Client: The target is the protein component of ribonuclease P from Cytophagales, possibly a single domain of it. What is the site like?

Consultant: It spans strands, helices and loops, with exposed aromatic and aliphatic side chains among many lysines and arginines. All structures and outcomes here are computed, with no experimental check.

Client: The target sequence is: MGFSLKKHEILRSKKSIQELFENGSSFFLYPFKTFYLPNTGETCTQVLFTVPKKYFKKAVDRNLVRRRMREAYRLNKNALNSAQNESLSLSIALIYISKSKLSFNEIDDKLKQVIVRLNKVQS

The starting binder, a 94-residue minibinder and our initial parent sequence, is: DDEEDEDEEDFVDEYELEEFTTDVEFENEEDAIHYIIYAIDVAIDKLAERGLDKKLEKKMKKIKKKLEGKGVSNDEIQEFLRLVEEVIEALLKQ

Computed backbone of the complex, before any changes:
Amino acid sequence: MGFSLKKHEILRSKKSIQELFENGSSFFLYPFKTFYLPNTGETCTQVLFTVPKKYFKKAVDRNLVRRRMREAYRLNKNALNSAQNESLSLSIALIYISKSKLSFNEIDDKLKQVIVRLNKVQS
Amino acid sequence: DDEEDEDEEDFVDEYELEEFTTDVEFENEEDAIHYIIYAIDVAIDKLAERGLDKKLEKKMKKIKKKLEGKGVSNDEIQEFLRLVEEVIEALLKQ
């Protein structure tokens, strides 16, 4: 089992993203606002990683944070319930809401908590 | 297949106000404060951008200042969240 984050694991469909924001459930676990929705007809969990321009005007800063988010997810995704059961697959959006460029370790710690919370909503 | 593709630049601009239309659960009061301040910052930008209601803009700034201080009660946090969500909902109606 690899830790790679494959193309089909990234949420890209504009229609699917719109559906997620319109019909999904959400919670806020600093620094992440997390939307989630069961993804009927998909074979795996798909994630959108996003950093709003509001607090980070420079693309380099947004890309840095986004890369840290992807890396943390890549290393922790096998802890999601859907890793063991595809019927539990989700569409997920992780929206970064903080004025700070949190370190990888801080992002990793918080993303683990997001994953625990996502598993609870499916129990 | 170990493909790692970067996402394209941020789609959140299309959903800047819409992201606040879903009820949000918070882990604790500190997280709620962070979220409400972000929502206020978005609302202030939209009010200023559209040239709407300076009185409402000033009210949002006052609430933000209270949230940034110490001693904000849970009742105040809940009231501030409700007020900010109402402003954002009104902004969505244009």

What does Y15F do? Binder Y15 sits in a loop against target I17, Q18 and F21.

Consultant: Predicted affinity is about the same, and the parent stays. F15 makes no steady contact, and binder E9 loses its salt bridge to target R62. The contacts don't explain why this costs so little.

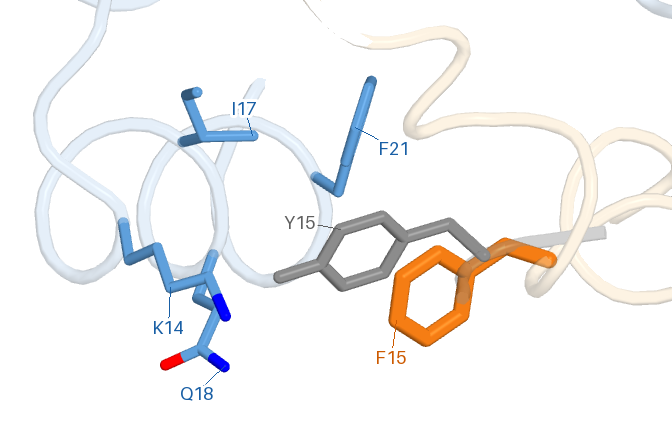
Y15F near target I17, Q18 and F21, with the old side chain gray, the new one orange and target residues blue. Throughout, dashed lines are the polar contacts of just the one model drawn; the text counts only contacts that most of the models share.

Client: And D5N+Y15F+V24S+I37V? Besides the Y15 contacts, binder D5 pairs with target R12, loop residue V24 rests on target F27 and F28, and I37 grazes target Y55.

Consultant: This design is predicted to impair binding. F15 lies against target F21 and I95, but N5 loses the salt bridge and S24 has no steady partner. Serine may be too small and polar for that aromatic patch, though the edits aren't separated.

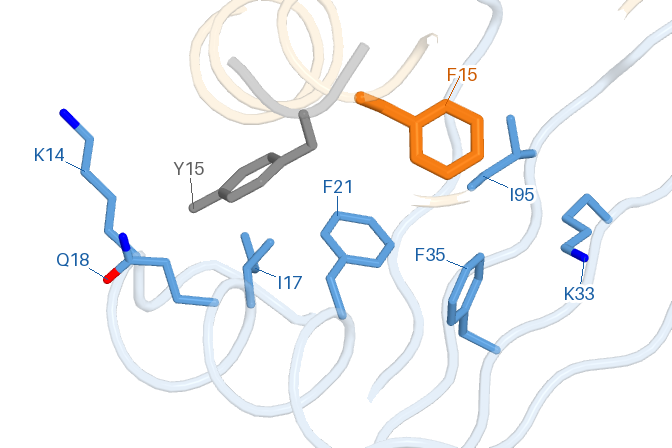
Y15F with target I17, F21 and I95.

Client: What about V24W alone, replacing the valine on target F27 and F28?

Consultant: Predicted affinity is far lower. W24 lies against target K33 instead of the phenylalanines. The indole is probably too bulky for the space valine fills.

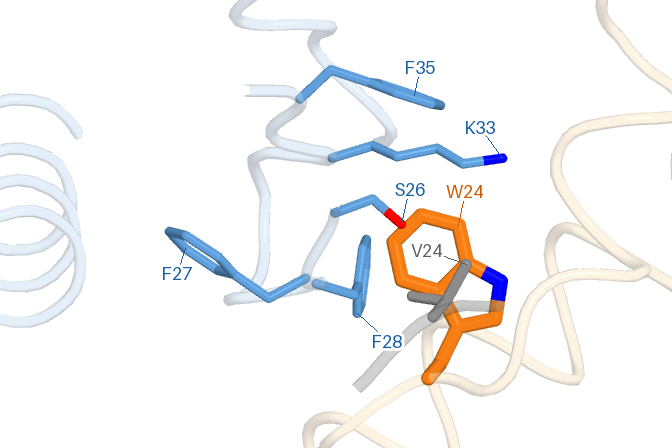
V24W with target F27, F28 and K33.

Client: How about E4R+E6A+F26L+E68D? Binder E4 and E68 have no steady partners, E6 skims target R70, and F26 touches target F28.

Consultant: Predicted affinity falls. L26 keeps its contact, but the pose shifts. R4 sits by the like-charged target K7, and A6 by target L5 and I10. The binder's first helix loses contacts with target T50, K53 and R62, which may outweigh the new backbone hydrogen bonds near its tip.

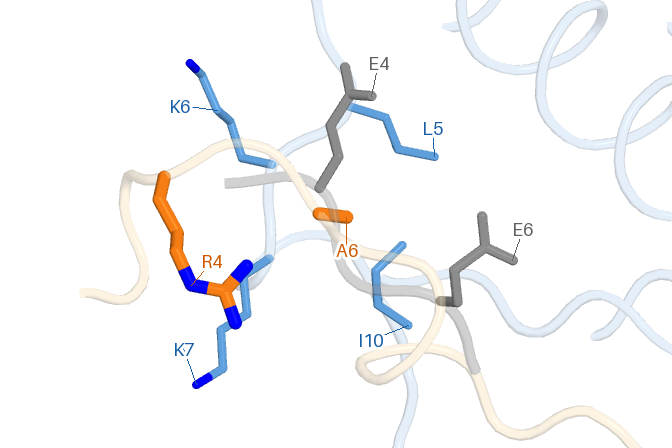
E6A and E4R near target L5, K7 and I10, with the old binder laid onto the new pose.

Client: And V12T+E19V+V24D+Y38L? Binder V12 touches target T50, and E19 touches target F35 and hydrogen-bonds through its backbone to target K33. V24 is on the phenylalanines, and Y38, in the third helix, meets target K54, Y55 and I97.

Consultant: The combination is predicted to impair binding. T12 and V19 still make contact, and L38 reaches target Y55, I97 and K99, but D24 has no steady partner. A carboxylate seems ill suited to the aromatic patch, although other edits may contribute.

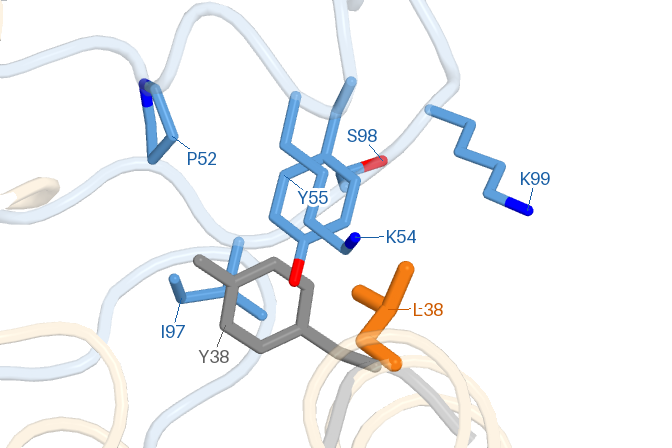
Y38L with target K54, Y55, I97 and K99.

Client: What happens with E9A+D31Q+H34N+D41N? Binder E9 pairs with target R62. In the third helix, D31 and H34 lie on target F28 and Y30, with D31 hydrogen-bonding to that tyrosine's backbone, while D41 hydrogen-bonds to target K54 and Y55.

Consultant: Predicted affinity drops sharply, and no pose is reliable enough to read contacts from. Removing acids facing a basic target while disturbing several hydrogen bonds could explain it, but no single edit can be blamed.

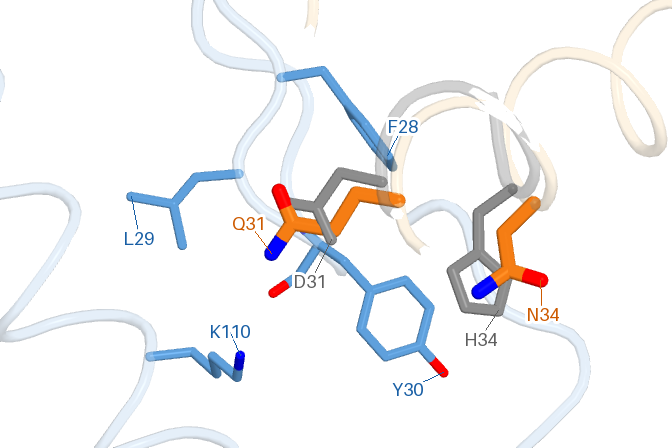
D31Q and H34N near target F28 and Y30, with the variant laid onto the earlier design's pose.

Client: What if the valine on target F27 and F28 is shortened, with V24A?

Consultant: That is predicted to impair binding. A24 only brushes target S26 and K33, and the shifted pose loses binder V12 and D13 contacts with target T50 and K53. Given the tryptophan, serine and aspartate designs too, this position seems to need a medium-sized nonpolar side chain.

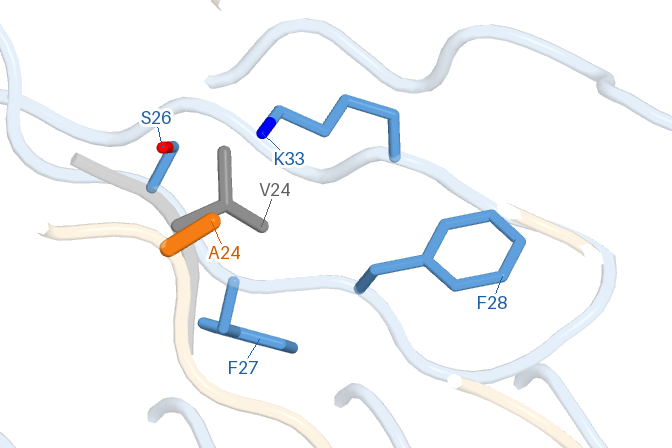
V24A with target S26, F27, F28 and K33.

Client: And D2N+E3A+E4R+F26L? Binder D2 hydrogen-bonds to target S4, E3 pairs with target K7, E4 has no steady partner, and F26 touches target F28.

Consultant: Predicted affinity is lower. L26 still meets target F28, but N2, A3 and R4 hold nothing steadily, and the pose shifts. Losing negative charge may weaken attraction to this basic target.

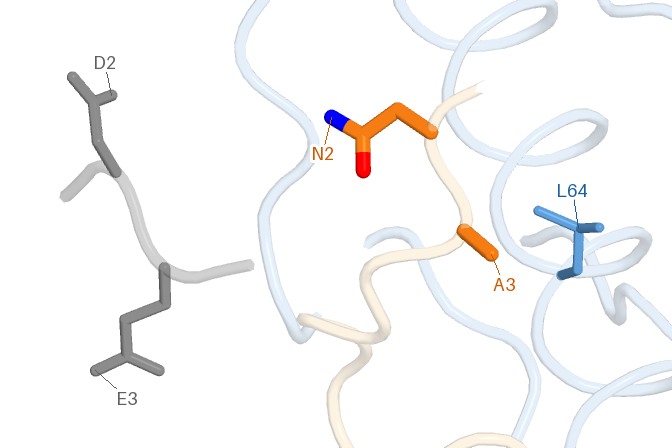
D2N and E3A with target L64, the old binder laid onto the new pose.

Client: How does D7L+D10K+Y15R+K70G fare? Binder D7 and K70 lack steady contacts, D10 grazes target K53, and Y15 covers target I17, Q18 and F21.

Consultant: It is predicted to impair binding. R15 retains only target F21, and the other new residues have no steady partners. Extra positive charge near the target's lysines is a plausible cause, as is losing the ring.

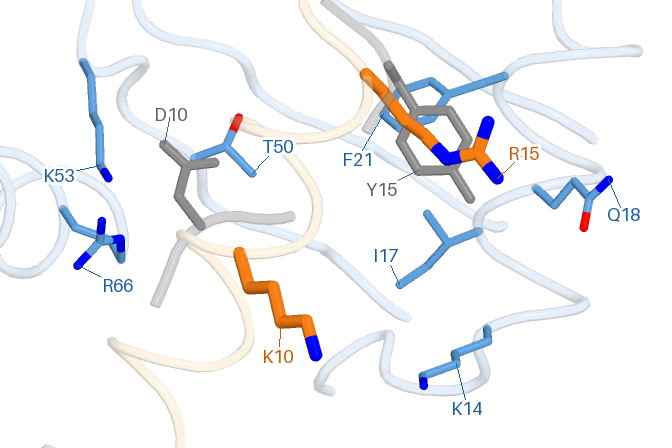
Y15R and D10K with target I17, Q18, F21 and K53.

Client: What about T22Q? Binder loop residue T22 lightly touches target F21, G24, S25, S26 and F35.

Consultant: Predicted affinity is essentially unchanged, so the parent stays. Q22 hydrogen-bonds to the backbone of target F21 and E22 and rests on target F35. Those bonds may merely replace bonds to water.

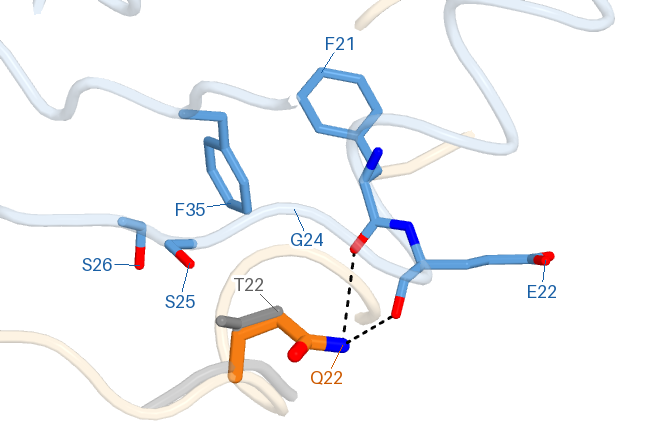
T22Q with target F21, E22 and F35.

Client: And D1L+D13E+E14K+F26M? Binder D1 touches target K6, D13 pairs with target K53, E14 skims target K14, and F26 meets target F28.

Consultant: Predicted binding stays about level, and the edits aren't kept. The pose shifts, L1 grazes target N63, binder K14 has no steady partner, and M26 stays on target F28. E13 hardly reaches target K53, but binder D10 takes over the salt bridge, perhaps compensating. So losing acids isn't always costly.

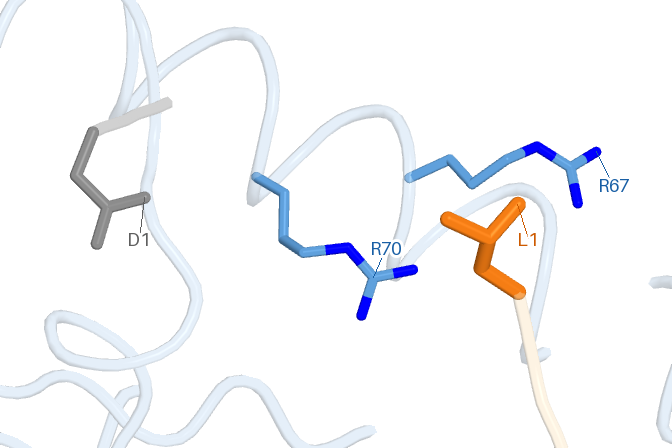
D1L with target R67 and R70, the old binder laid onto the new pose.

Client: What does F11E+Y15F+E19M+H34I do? Binder F11 touches target I17, Y15 covers target I17, Q18 and F21, E19 meets target K33 and F35, and H34 lies on target F28 and Y30.

Consultant: This design is predicted to improve binding and becomes the parent sequence. E11 has no steady partner, while F15 and I34 keep their predecessors' contacts. M19, in the second helix, keeps the backbone bond to target K33 and reaches target I95. With a shift in pose, binder V24 adds target K33 and Y38 adds target P52. Nonpolar side chains at 19 and 34 plausibly suit these hydrophobic surfaces better, but neither is isolated, and Y15F alone makes little difference.

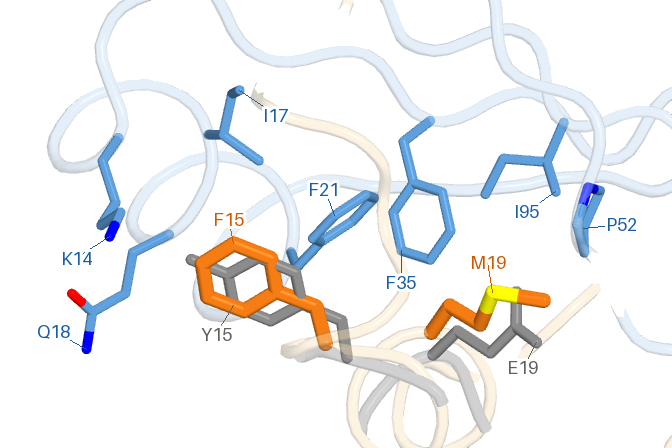
Y15F and E19M with target I17, Q18, F21 and I95.

Client: On that parent, what about D2S+D5R+Y35S+I37D? Binder D2 has no steady partner, and D5 now bonds to target N63 and R66. Y35 lies on target F28, K33 and I97, hydrogen-bonding to the lysine, and I37 grazes target Y55.

Consultant: Predicted affinity is lower. D37 gains a salt bridge to target K99, but R5 holds nothing steadily and S35 keeps only target F28. Losing the tyrosine's reach and reversing a charge beside an arginine probably outweigh the gain.

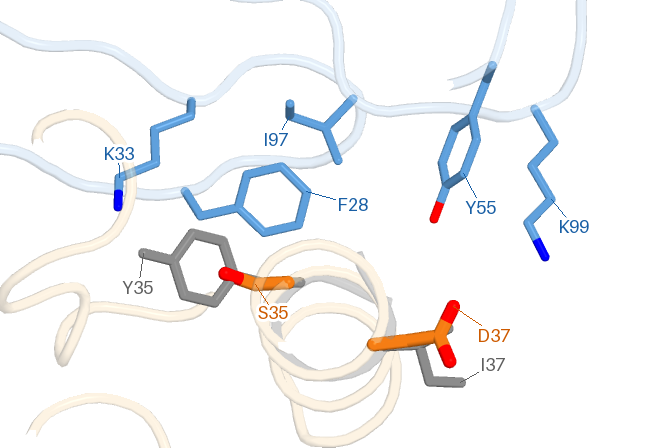
Y35S and I37D with target F28, K33, I97 and K99.

Client: And F20L? Binder F20, in the second helix, makes only glancing contact with target K33.

Consultant: Predicted affinity is higher, and F20L joins the parent sequence. L20 touches target K33 just as lightly, so the contacts don't explain it. Leucine might sit better within the binder's own helix.

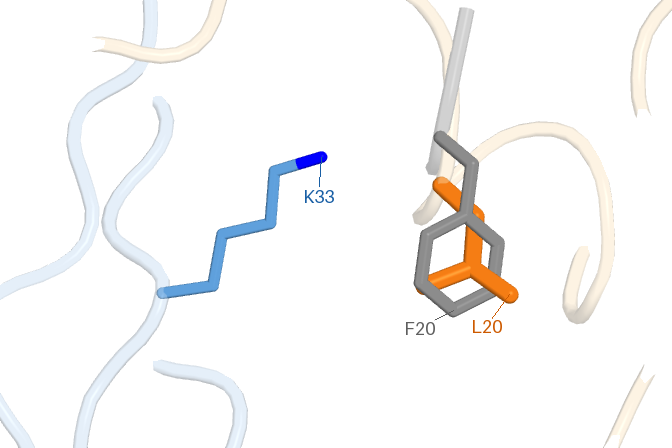
F20L beside target K33.

Client: How about D2E+D5Q+E9Y+Y38W? Binder D2 lacks a steady partner, D5 now skims target R70, E9 pairs with target R62, and Y38 meets target P52, K54, Y55 and I97.

Consultant: These edits are predicted to impair binding. Y9 lies against target R62 and R66 without the salt bridge, W38 loses target K54, and binder D10 no longer pairs with target K53. Larger rings may not repay the lost charge pairs.

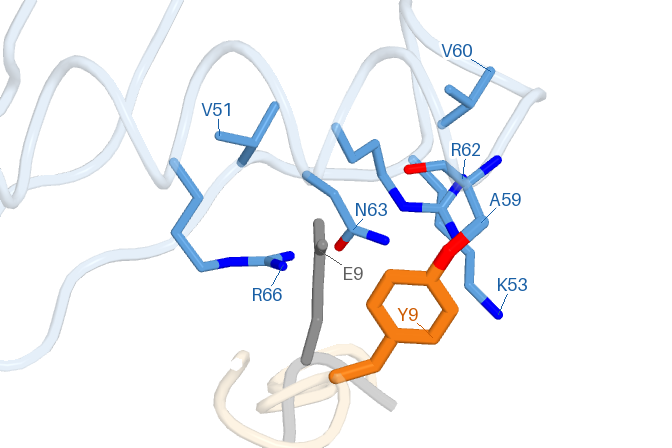
E9Y with target R62, N63 and R66.

Client: And T22Q on this parent, where binder T22 just brushes target S26?

Consultant: Predicted affinity again hardly moves, and the edit isn't kept. Q22 hydrogen-bonds to the backbone of target E22 and touches target F35, apparently with no net benefit.

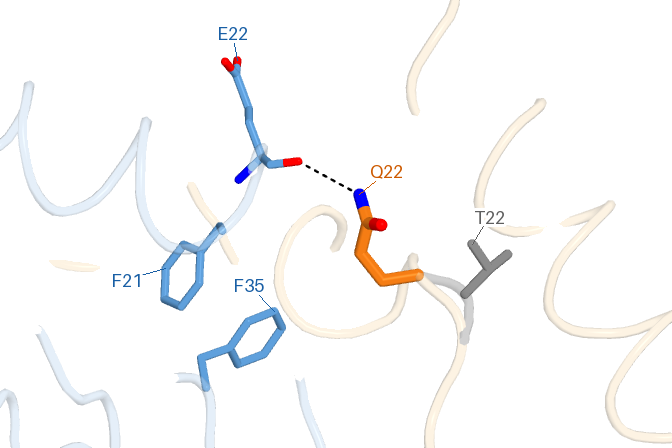
T22Q with target F21, E22 and F35.

Client: Which design is best overall?

Consultant: The one carrying F11E+Y15F+E19M+F20L+H34I. Its predicted affinity is far higher than at the start, and its modelled interface is confident.

Its sequence is: DDEEDEDEEDEVDEFELEMLTTDVEFENEEDAIIYIIYAIDVAIDKLAERGLDKKLEKKMKKIKKKLEGKGVSNDEIQEFLRLVEEVIEALLKQ

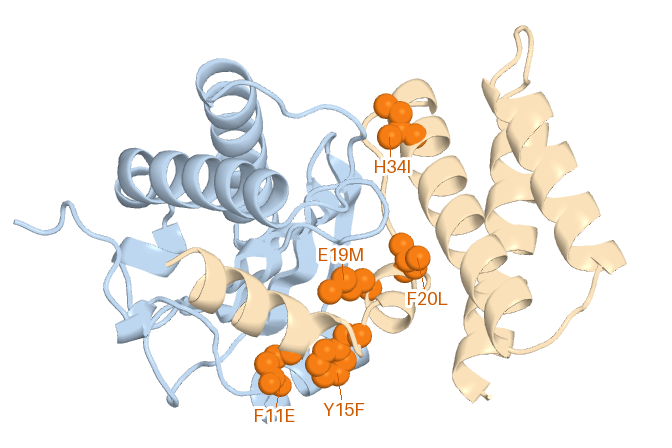
The whole final complex, with the target pale blue, the binder pale orange and side chains that differ from the start as orange spheres.

Client: So what does this target want from a binder?

Consultant: The predictions favor a nonpolar center flanked by acids. The clearest requirement is valine's size and character at binder 24, against target F27 and F28. Binder F26, I34 and Y35 also gather on target F28, while Y38 covers target P52, K54, Y55 and I97. Binder F15 and M19 meet the patch around target F21, and leucine is favored over phenylalanine at binder 20.

Around that center, binder E9 pairs with target R62, D10 and D13 with target K53, D45 with target K54, and E25 and E27 with target R117. Binder E25, D31 and D41 hydrogen-bond to target F28, Y30 and Y55 respectively, though the individual value of these polar contacts is unresolved.

The predictions argue against bulky or tiny residues at binder 24. Less certainly, since the edits come in groups, they disfavor polar residues there, shrinking binder Y35, and stripping acids or adding positive charge where the binder faces lysines and arginines.